# Fitting a helical minibinder to a bacterial GatB/YqeY domain

The site on this bacterial GatB/YqeY domain-containing protein posed a mixed chemical problem: methionines, a tryptophan and an isoleucine sat among lysines and arginines. A binder had to cover the greasy side chains while accommodating the charges beside them.

Target sequence: MSLREILQTDMKQAMKDRENGKLRLAVLRMVWAAIRNKEIDEKTELKDDAVLAVIMKEVKQREDTIKEVKDANRPDVVEKNQQEIEVLKKYLPQQLSDEELKAIVAEAIEKTGAKSMKDMGKVMGTVMARTKGQASGQRVNAMVKSLLG

Starting 82-residue binder: SPFKAESEEEREELEEAFDRLFPLWMALFGATTYLQVVLSRIRSSGSGGGEVAELIERVIAALRELADLVQELQERFNEAAQ

The predicted pose of the binder on its target:
Amino acid sequence: MSLREILQTDMKQAMKDRENGKLRLAVLRMVWAAIRNKEIDEKTELKDDAVLAVIMKEVKQREDTIKEVKDANRPDVVEKNQQEIEVLKKYLPQQLSDEELKAIVAEAIEKTGAKSMKDMGKVMGTVMARTKGQASGQRVNAMVKSLLG
Amino acid sequence: SPFKAESEEEREELEEAFDRLFPLWMALFGATTYLQVVLSRIRSSGSGGGEVAELIERVIAALRELADLVQELQERFNEAAQ
């Protein structure tokens, strides 16, 4: 069953869950709209890799929102975005540990011959292809900076 | 609730009714999304769209209202089947 089909099935279940599914349905509707917007723009149905990319972007947006309000004393905004991220995480592959990600990034730096931040794009491309959604781009970027810097 | 299934057959009928309405709900939501993209493109054009954009907004509002009614009916069927 495709990721697209899993999302549709889970939207139906969230609707059946009523009060307990209200947040989940709202989040999944936003994901579905984002998928449909991209399908309309590209004039094709998205495959699982592209659907996964949409979901990762939705997570990143909420992580960025949490960072933006970090010093604004807005625990309500932080909690809301964290809850929505927890819904979205269900559709991501199992996330790599910091040790697992570090090993992958270190190997990518060695294989590409990366020496400095000028090589960031090359390392990022290699790591993102290998992790396939098991680490966010933001998390990978931070790890690469840590190991190159 | 005054509307509850009294047999296994009634419960199954209500669940099937819910399941049959879900594609309709998805289609209404999909049409709304499509029209929102069209509206966005019209408004980013040099003309701004004017009357056509306003008509599309009214159609979107109507589709949202229909989707809400379908969802409400689905929720009532689901509740009655429990």

All structures and binding effects here were computed, not measured. Each candidate was built from the parent sequence, meaning the best design up to that point, and compared with it. Replacements always refer to the binder.

## The methionine patch and its lysine rim

The first candidate combined W25->F and E79->Y. W25, on the first helix, had lain against target M11, M15 and R29, while E79, on the second, formed a salt bridge with target R18. Predicted binding was much lower. F25 no longer reached M11, and Y79 touched R18 without pairing charges, so either loss could have contributed.

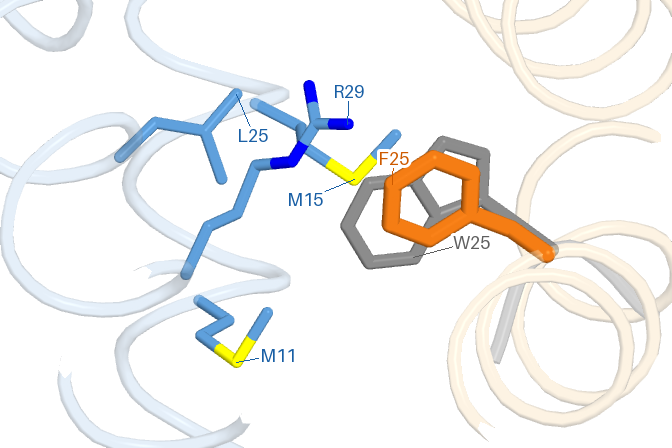
W25->F beside target M11, M15, L25 and R29, with the old side chain gray, the new one orange and target residues blue. Dashes in these pictures mark polar contacts in a single prediction; only those that persist from model to model count as bonds in the text.

Next came Q74->V and E75->K on the second helix, where Q74 had rested on target M15 and E75 only grazed it. What followed was a severe impairment of modelled binding, with no reliable placement of the binder. A lysine facing this basic surface may have been unwelcome, as might a β-branched valine in a helix.

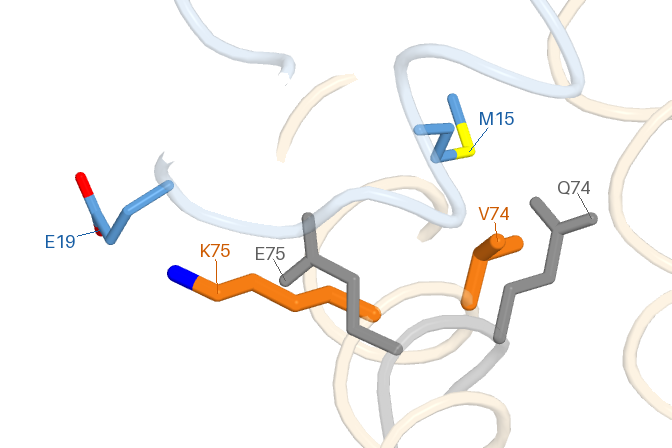
Q74->V and E75->K near target M15 and E19.

D19->E came with S47->E. D19 had formed salt bridges with target K12 and K16, whereas S47, in a loop, had no lasting contact. This candidate was predicted to bind more favorably and became the parent sequence. E19 kept both bridges and also leaned on K12, while E47 stayed clear. Glutamate's extra methylene plausibly helped, though neither replacement was tested alone.

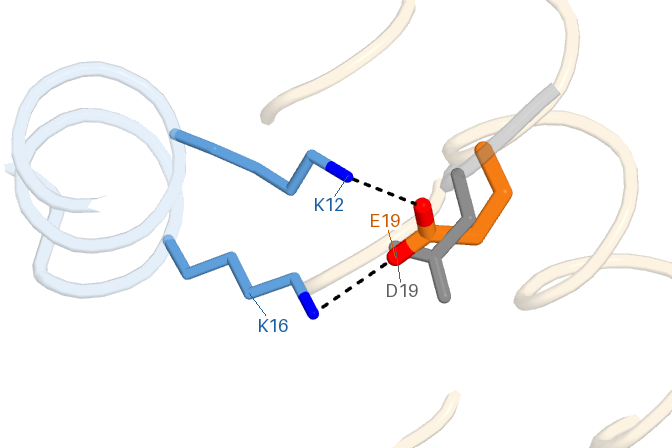
D19->E with target K12 and K16.

F3->V altered an N-terminal loop residue with no regular target contact. Predicted binding held steady, and the parent sequence stayed. V3 made no contact either, which probably explained the indifference.

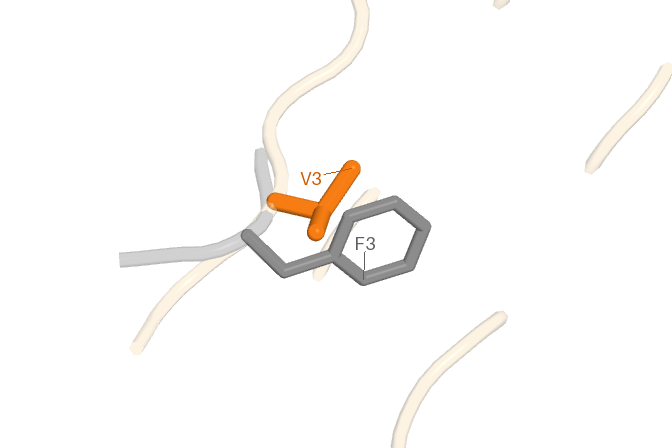
F3->V, with no target residue close enough to show.

F22->Y added a hydroxyl to a ring that sat on target M11, K12 and M15. Modelled binding was impaired. Y22 hydrogen-bonded to the target backbone at Q8 and K12 but lost M11. The new bonds apparently did not repay the cost of putting a polar group in a greasy spot.

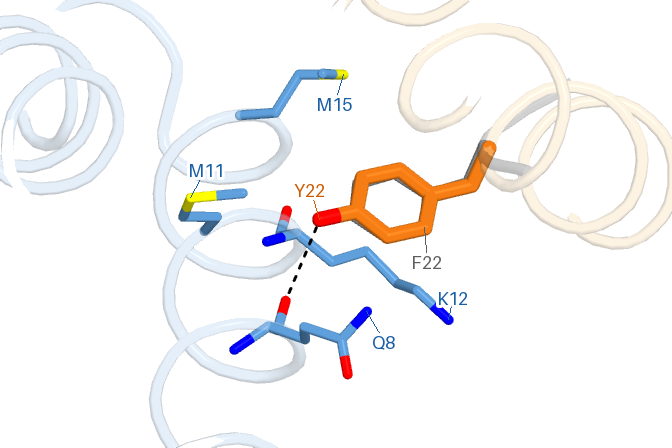
F22->Y among target Q8, M11, K12 and M15.

E19->K and F22->V together replaced the partner of target K12 and K16 and the ring over target M11, K12 and M15. The candidate was computed to bind far less favorably, and no dependable complex emerged. Likely causes were a positive charge facing two lysines and a valine too small to cover the patch.

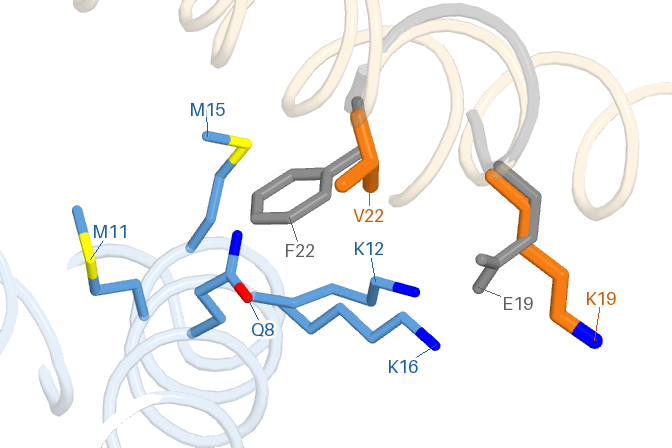
F22->V and E19->K, overlaid on the parent's pose, with target Q8, M11, K12, M15 and K16.

## The central face and its flanks

F29->L was paired with N78->H. F29 had contacted target R29, W32 and A33, while N78 touched target K16 and hydrogen-bonded to its backbone. Predicted binding was higher, so both were carried forward.

L29 touched only target R29, and H78 stayed against K16 without the hydrogen bond. Elsewhere, binder D68 gained a salt bridge to target R29, binder Q71 reached target L25 and binder T33 reached target N37, although binder F22 lost target M11. The smaller leucine may have let the helices settle differently, but the histidine's share was not isolated.

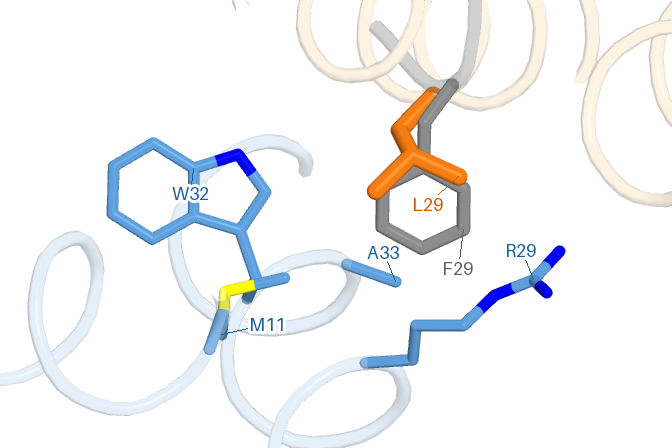
F29->L beside target M11, R29, W32 and A33.

W25->Y changed a ring that now spanned target M11, M15, L25 and R29. It had no net effect on computed binding and was not kept. Y25 retained M15 and hydrogen-bonded to R29, which perhaps offset the lost hydrophobic coverage.

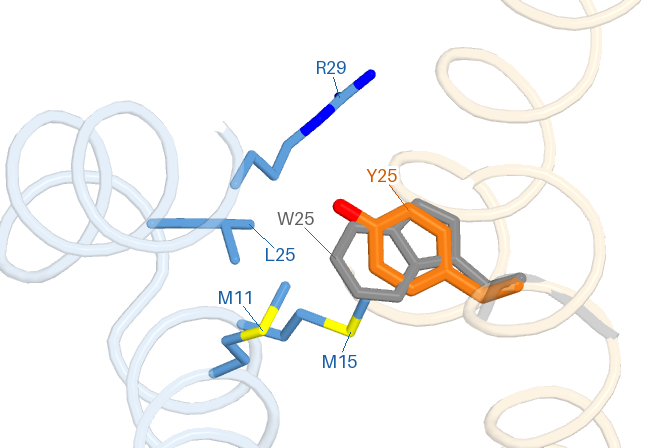
W25->Y with target M11, M15, L25 and R29.

Y34->W enlarged the first-helix ring resting on target I40. Simulations predicted that the candidate would bind about as well as the parent sequence, which was retained. W34 still touched only I40, suggesting that the extra surface found nothing more to cover.

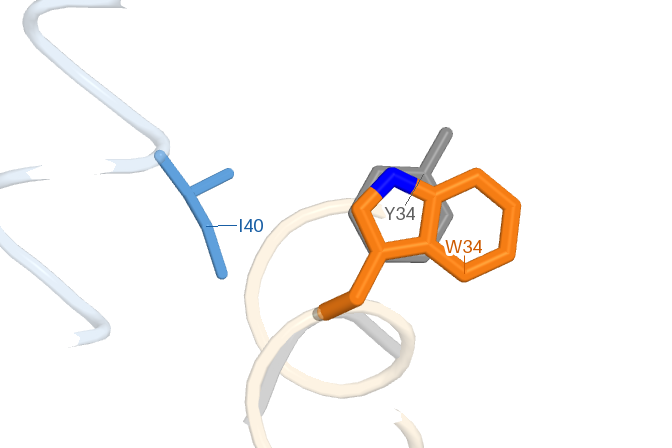
Y34->W next to target I40.

The next candidate carried E19->R and M26->Q. E19 had bridged target K12 and K16, and M26 had nestled against target Q8, M11 and W32. Predicted binding fell sharply, leaving no trustworthy arrangement to inspect. Charge repulsion and a polar amide in a hydrophobic niche were both plausible causes.

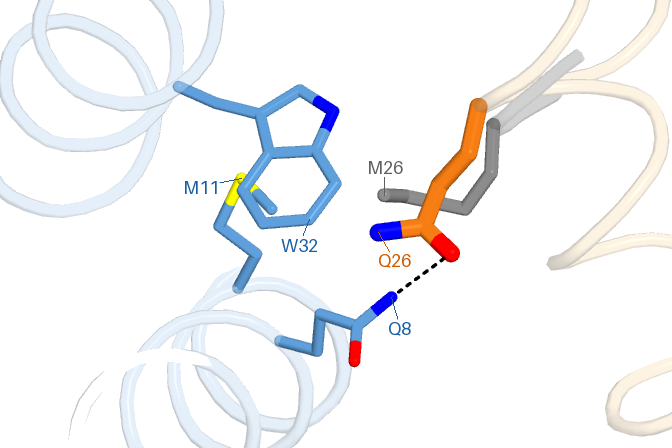
M26->Q among target Q8, M11 and W32.

F18->W accompanied a repeat of Y34->W. F18 had lain across target K12, M15 and K16, and Y34 on target I40. The result was weaker modelled binding. Both tryptophans kept those partners, but binder E19 stopped packing against target K12 and binder E75 left target M15. Since Y34->W alone had been neutral, the bulkier W18 was the likely cause, perhaps by crowding its neighbors.

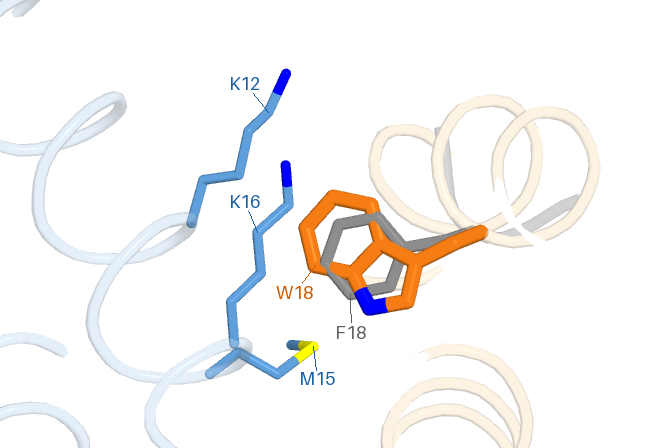
F18->W against target K12, M15 and K16.

F18->Y then came with Q71->D. F18 had covered target K12, M15 and K16, while Q71, on the second helix, touched target M15 and L25 and hydrogen-bonded to target R29. The candidate was predicted to bind much less favorably and had no well-defined position. Both replacements increased polarity near M15, which may have been costly.

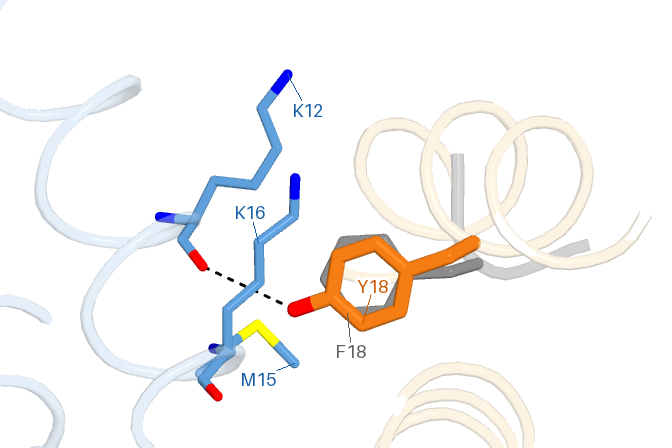
F18->Y with target K12, M15 and K16.

T33->S removed a methyl group from a first-helix residue touching target R36, N37 and I40. Predicted binding rose, making this the parent sequence. S33 kept R36 and hydrogen-bonded to N37. Binder L29 now met target W32, while binder V37 touched target D41 and binder R41 hydrogen-bonded to its backbone. Less bulk probably allowed a closer fit along the helix.

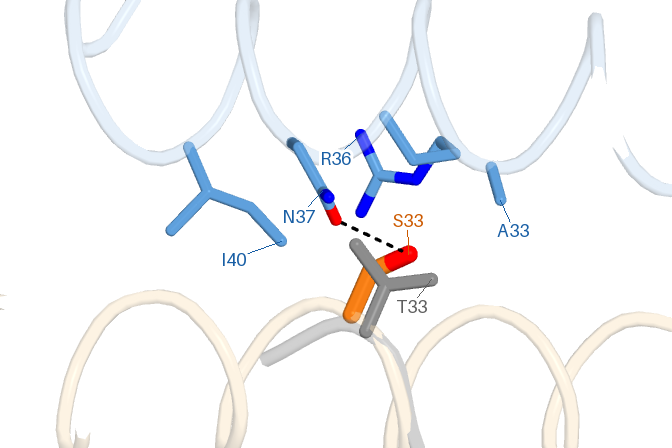
T33->S beside target A33, R36, N37 and I40.

## The second helix and its neighbors

Q71->R and Q74->R replaced two glutamines resting on target M15, with Q71 also engaging target L25 and R29. Modelled binding was heavily impaired, and no convincing complex formed. Two long cations probably fitted poorly between the target's basic residues.

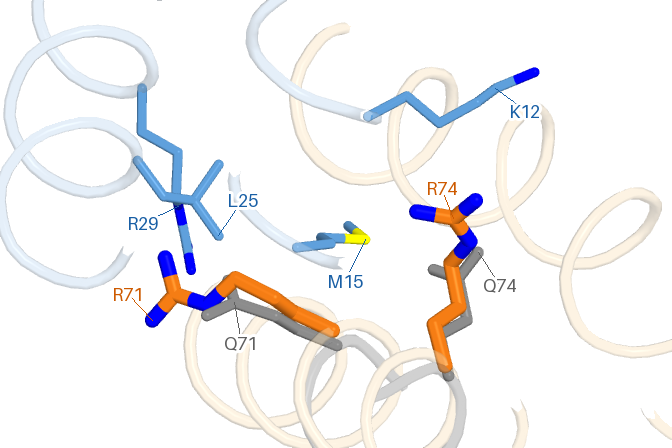
Q71->R and Q74->R, overlaid on the parent's pose, with target K12, M15, L25 and R29.

I60->R and A80->E changed second-helix positions that had no persistent target contact. From the simulations, this candidate was expected to bind far less favorably, and it had no reliable geometry on the target. The contacts offered no explanation, though swapping isoleucine for arginine might have disturbed the binder's own fold.

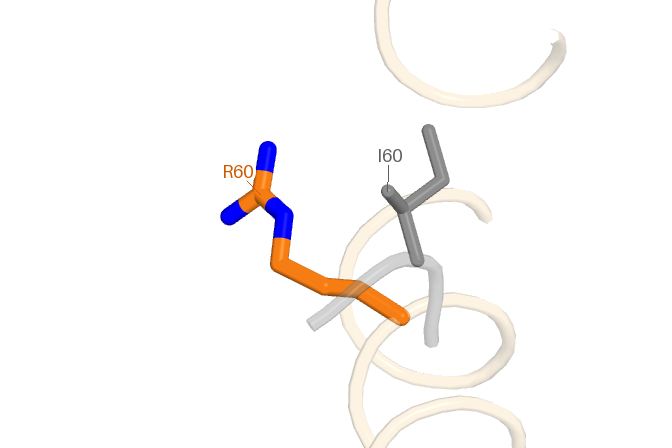
I60->R, with no target residue within drawing range.

Q71->M was combined with E79->Q. Q71 had engaged target M15, L25 and R29, and E79 had paired with target R18. Predicted binding was essentially unchanged, so neither was adopted. M71 kept M15 and L25 but lost the hydrogen bond to R29, while Q79 touched and hydrogen-bonded to R18. Similar-length side chains seemingly preserved enough of the fit, although opposing effects could have cancelled.

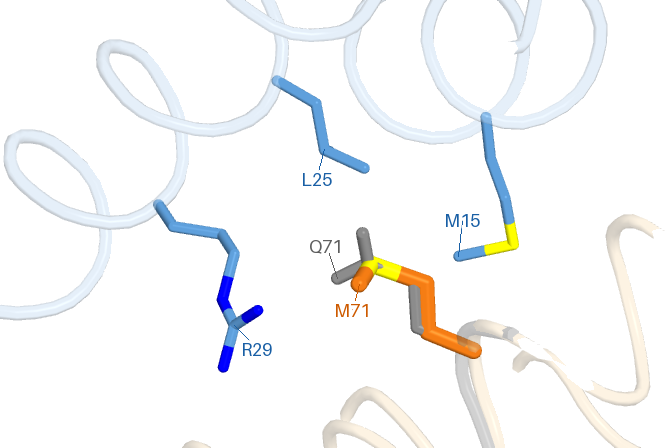
Q71->M near target M15, L25 and R29.

L29->I came with A67->R. L29 had rested on target W32, and A67 had just brushed target R29. Computed binding suffered. I29 touched target R29, W32 and A33, and binder F22 and S33 also gained contacts. However, R67 put its positive charge against target R29, which lost its salt bridge to binder D68 and its hydrogen bond to binder Q71. That disruption probably outweighed the added packing.

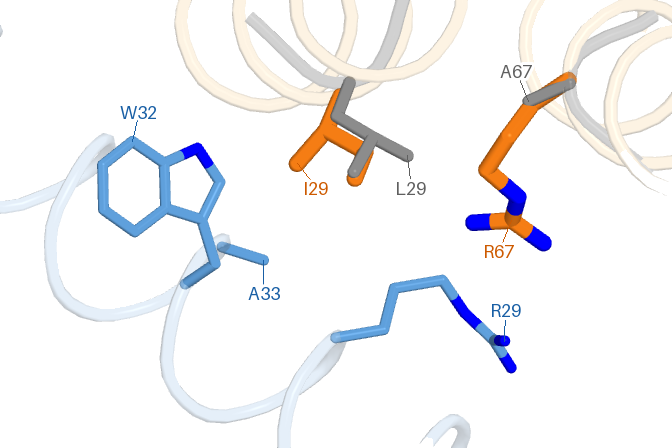
L29->I and A67->R with target R29, W32 and A33.

H78->S shortened the side chain lying against target K16. The candidate was predicted to bind about as favorably as the parent sequence and was not kept. S78 still touched K16, and binder Q82 gained a hydrogen bond to that lysine's backbone, while binder W25 lost target R29. The histidine ring therefore seemed dispensable.

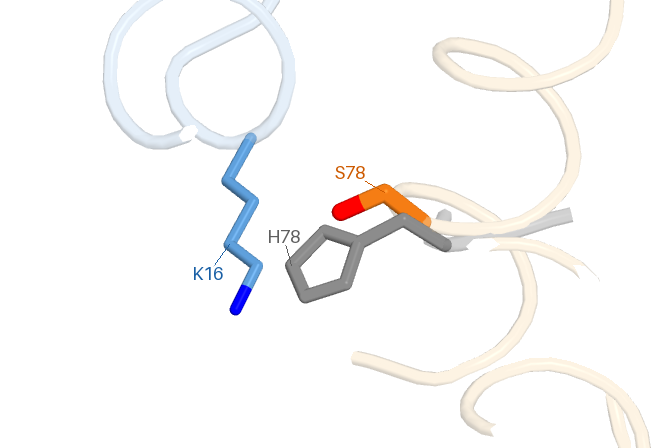
H78->S beside target K16.

## The whole interface

The best design was the T33->S candidate, which also carried D19->E, S47->E, F29->L and N78->H. It was predicted to bind far better than the starting design, with a confidently modelled interface.

Final sequence: SPFKAESEEEREELEEAFERLFPLWMALLGATSYLQVVLSRIRSSGEGGGEVAELIERVIAALRELADLVQELQERFHEAAQ

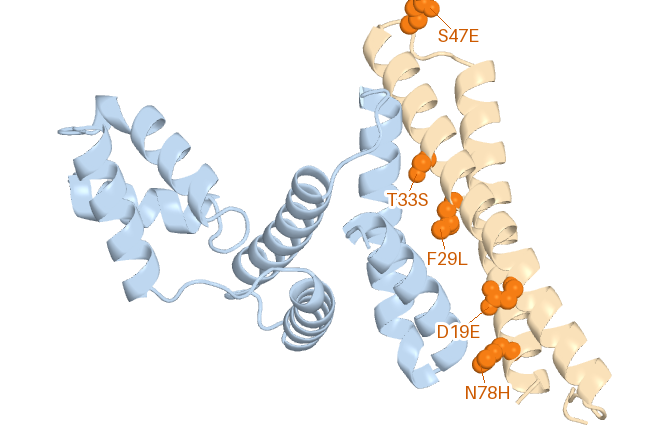
The final complex, with the target pale blue, the binder pale orange and side chains that differ from the start as orange spheres.

The predictions favored hydrophobic coverage of target M11, M15 and W32, supplied by binder F18, F22, W25, M26 and L29. Phenylalanine suited binder positions 18 and 22, while 25 and 34 each accepted either tyrosine or tryptophan. Further along, the models preferred a small serine at binder position 33 bonding to target N37, with binder Y34 and V37 covering target I40 and binder R41 pairing with target D41.

Around the greasy patch, the favored design answered positive charges with acids: binder E19 for target K12 and K16, D68 for target R29, and E79 for target R18. Binder position 71 suited a long, uncharged side chain over target M15 and L25, and 78 tolerated a smaller one.

The predictions argued against extra bulk at binder position 18, a hydroxyl at 22, and new lysines or arginines facing the basic rim, although those charges were only tested in paired replacements. Even positions away from the target were not always safe to change.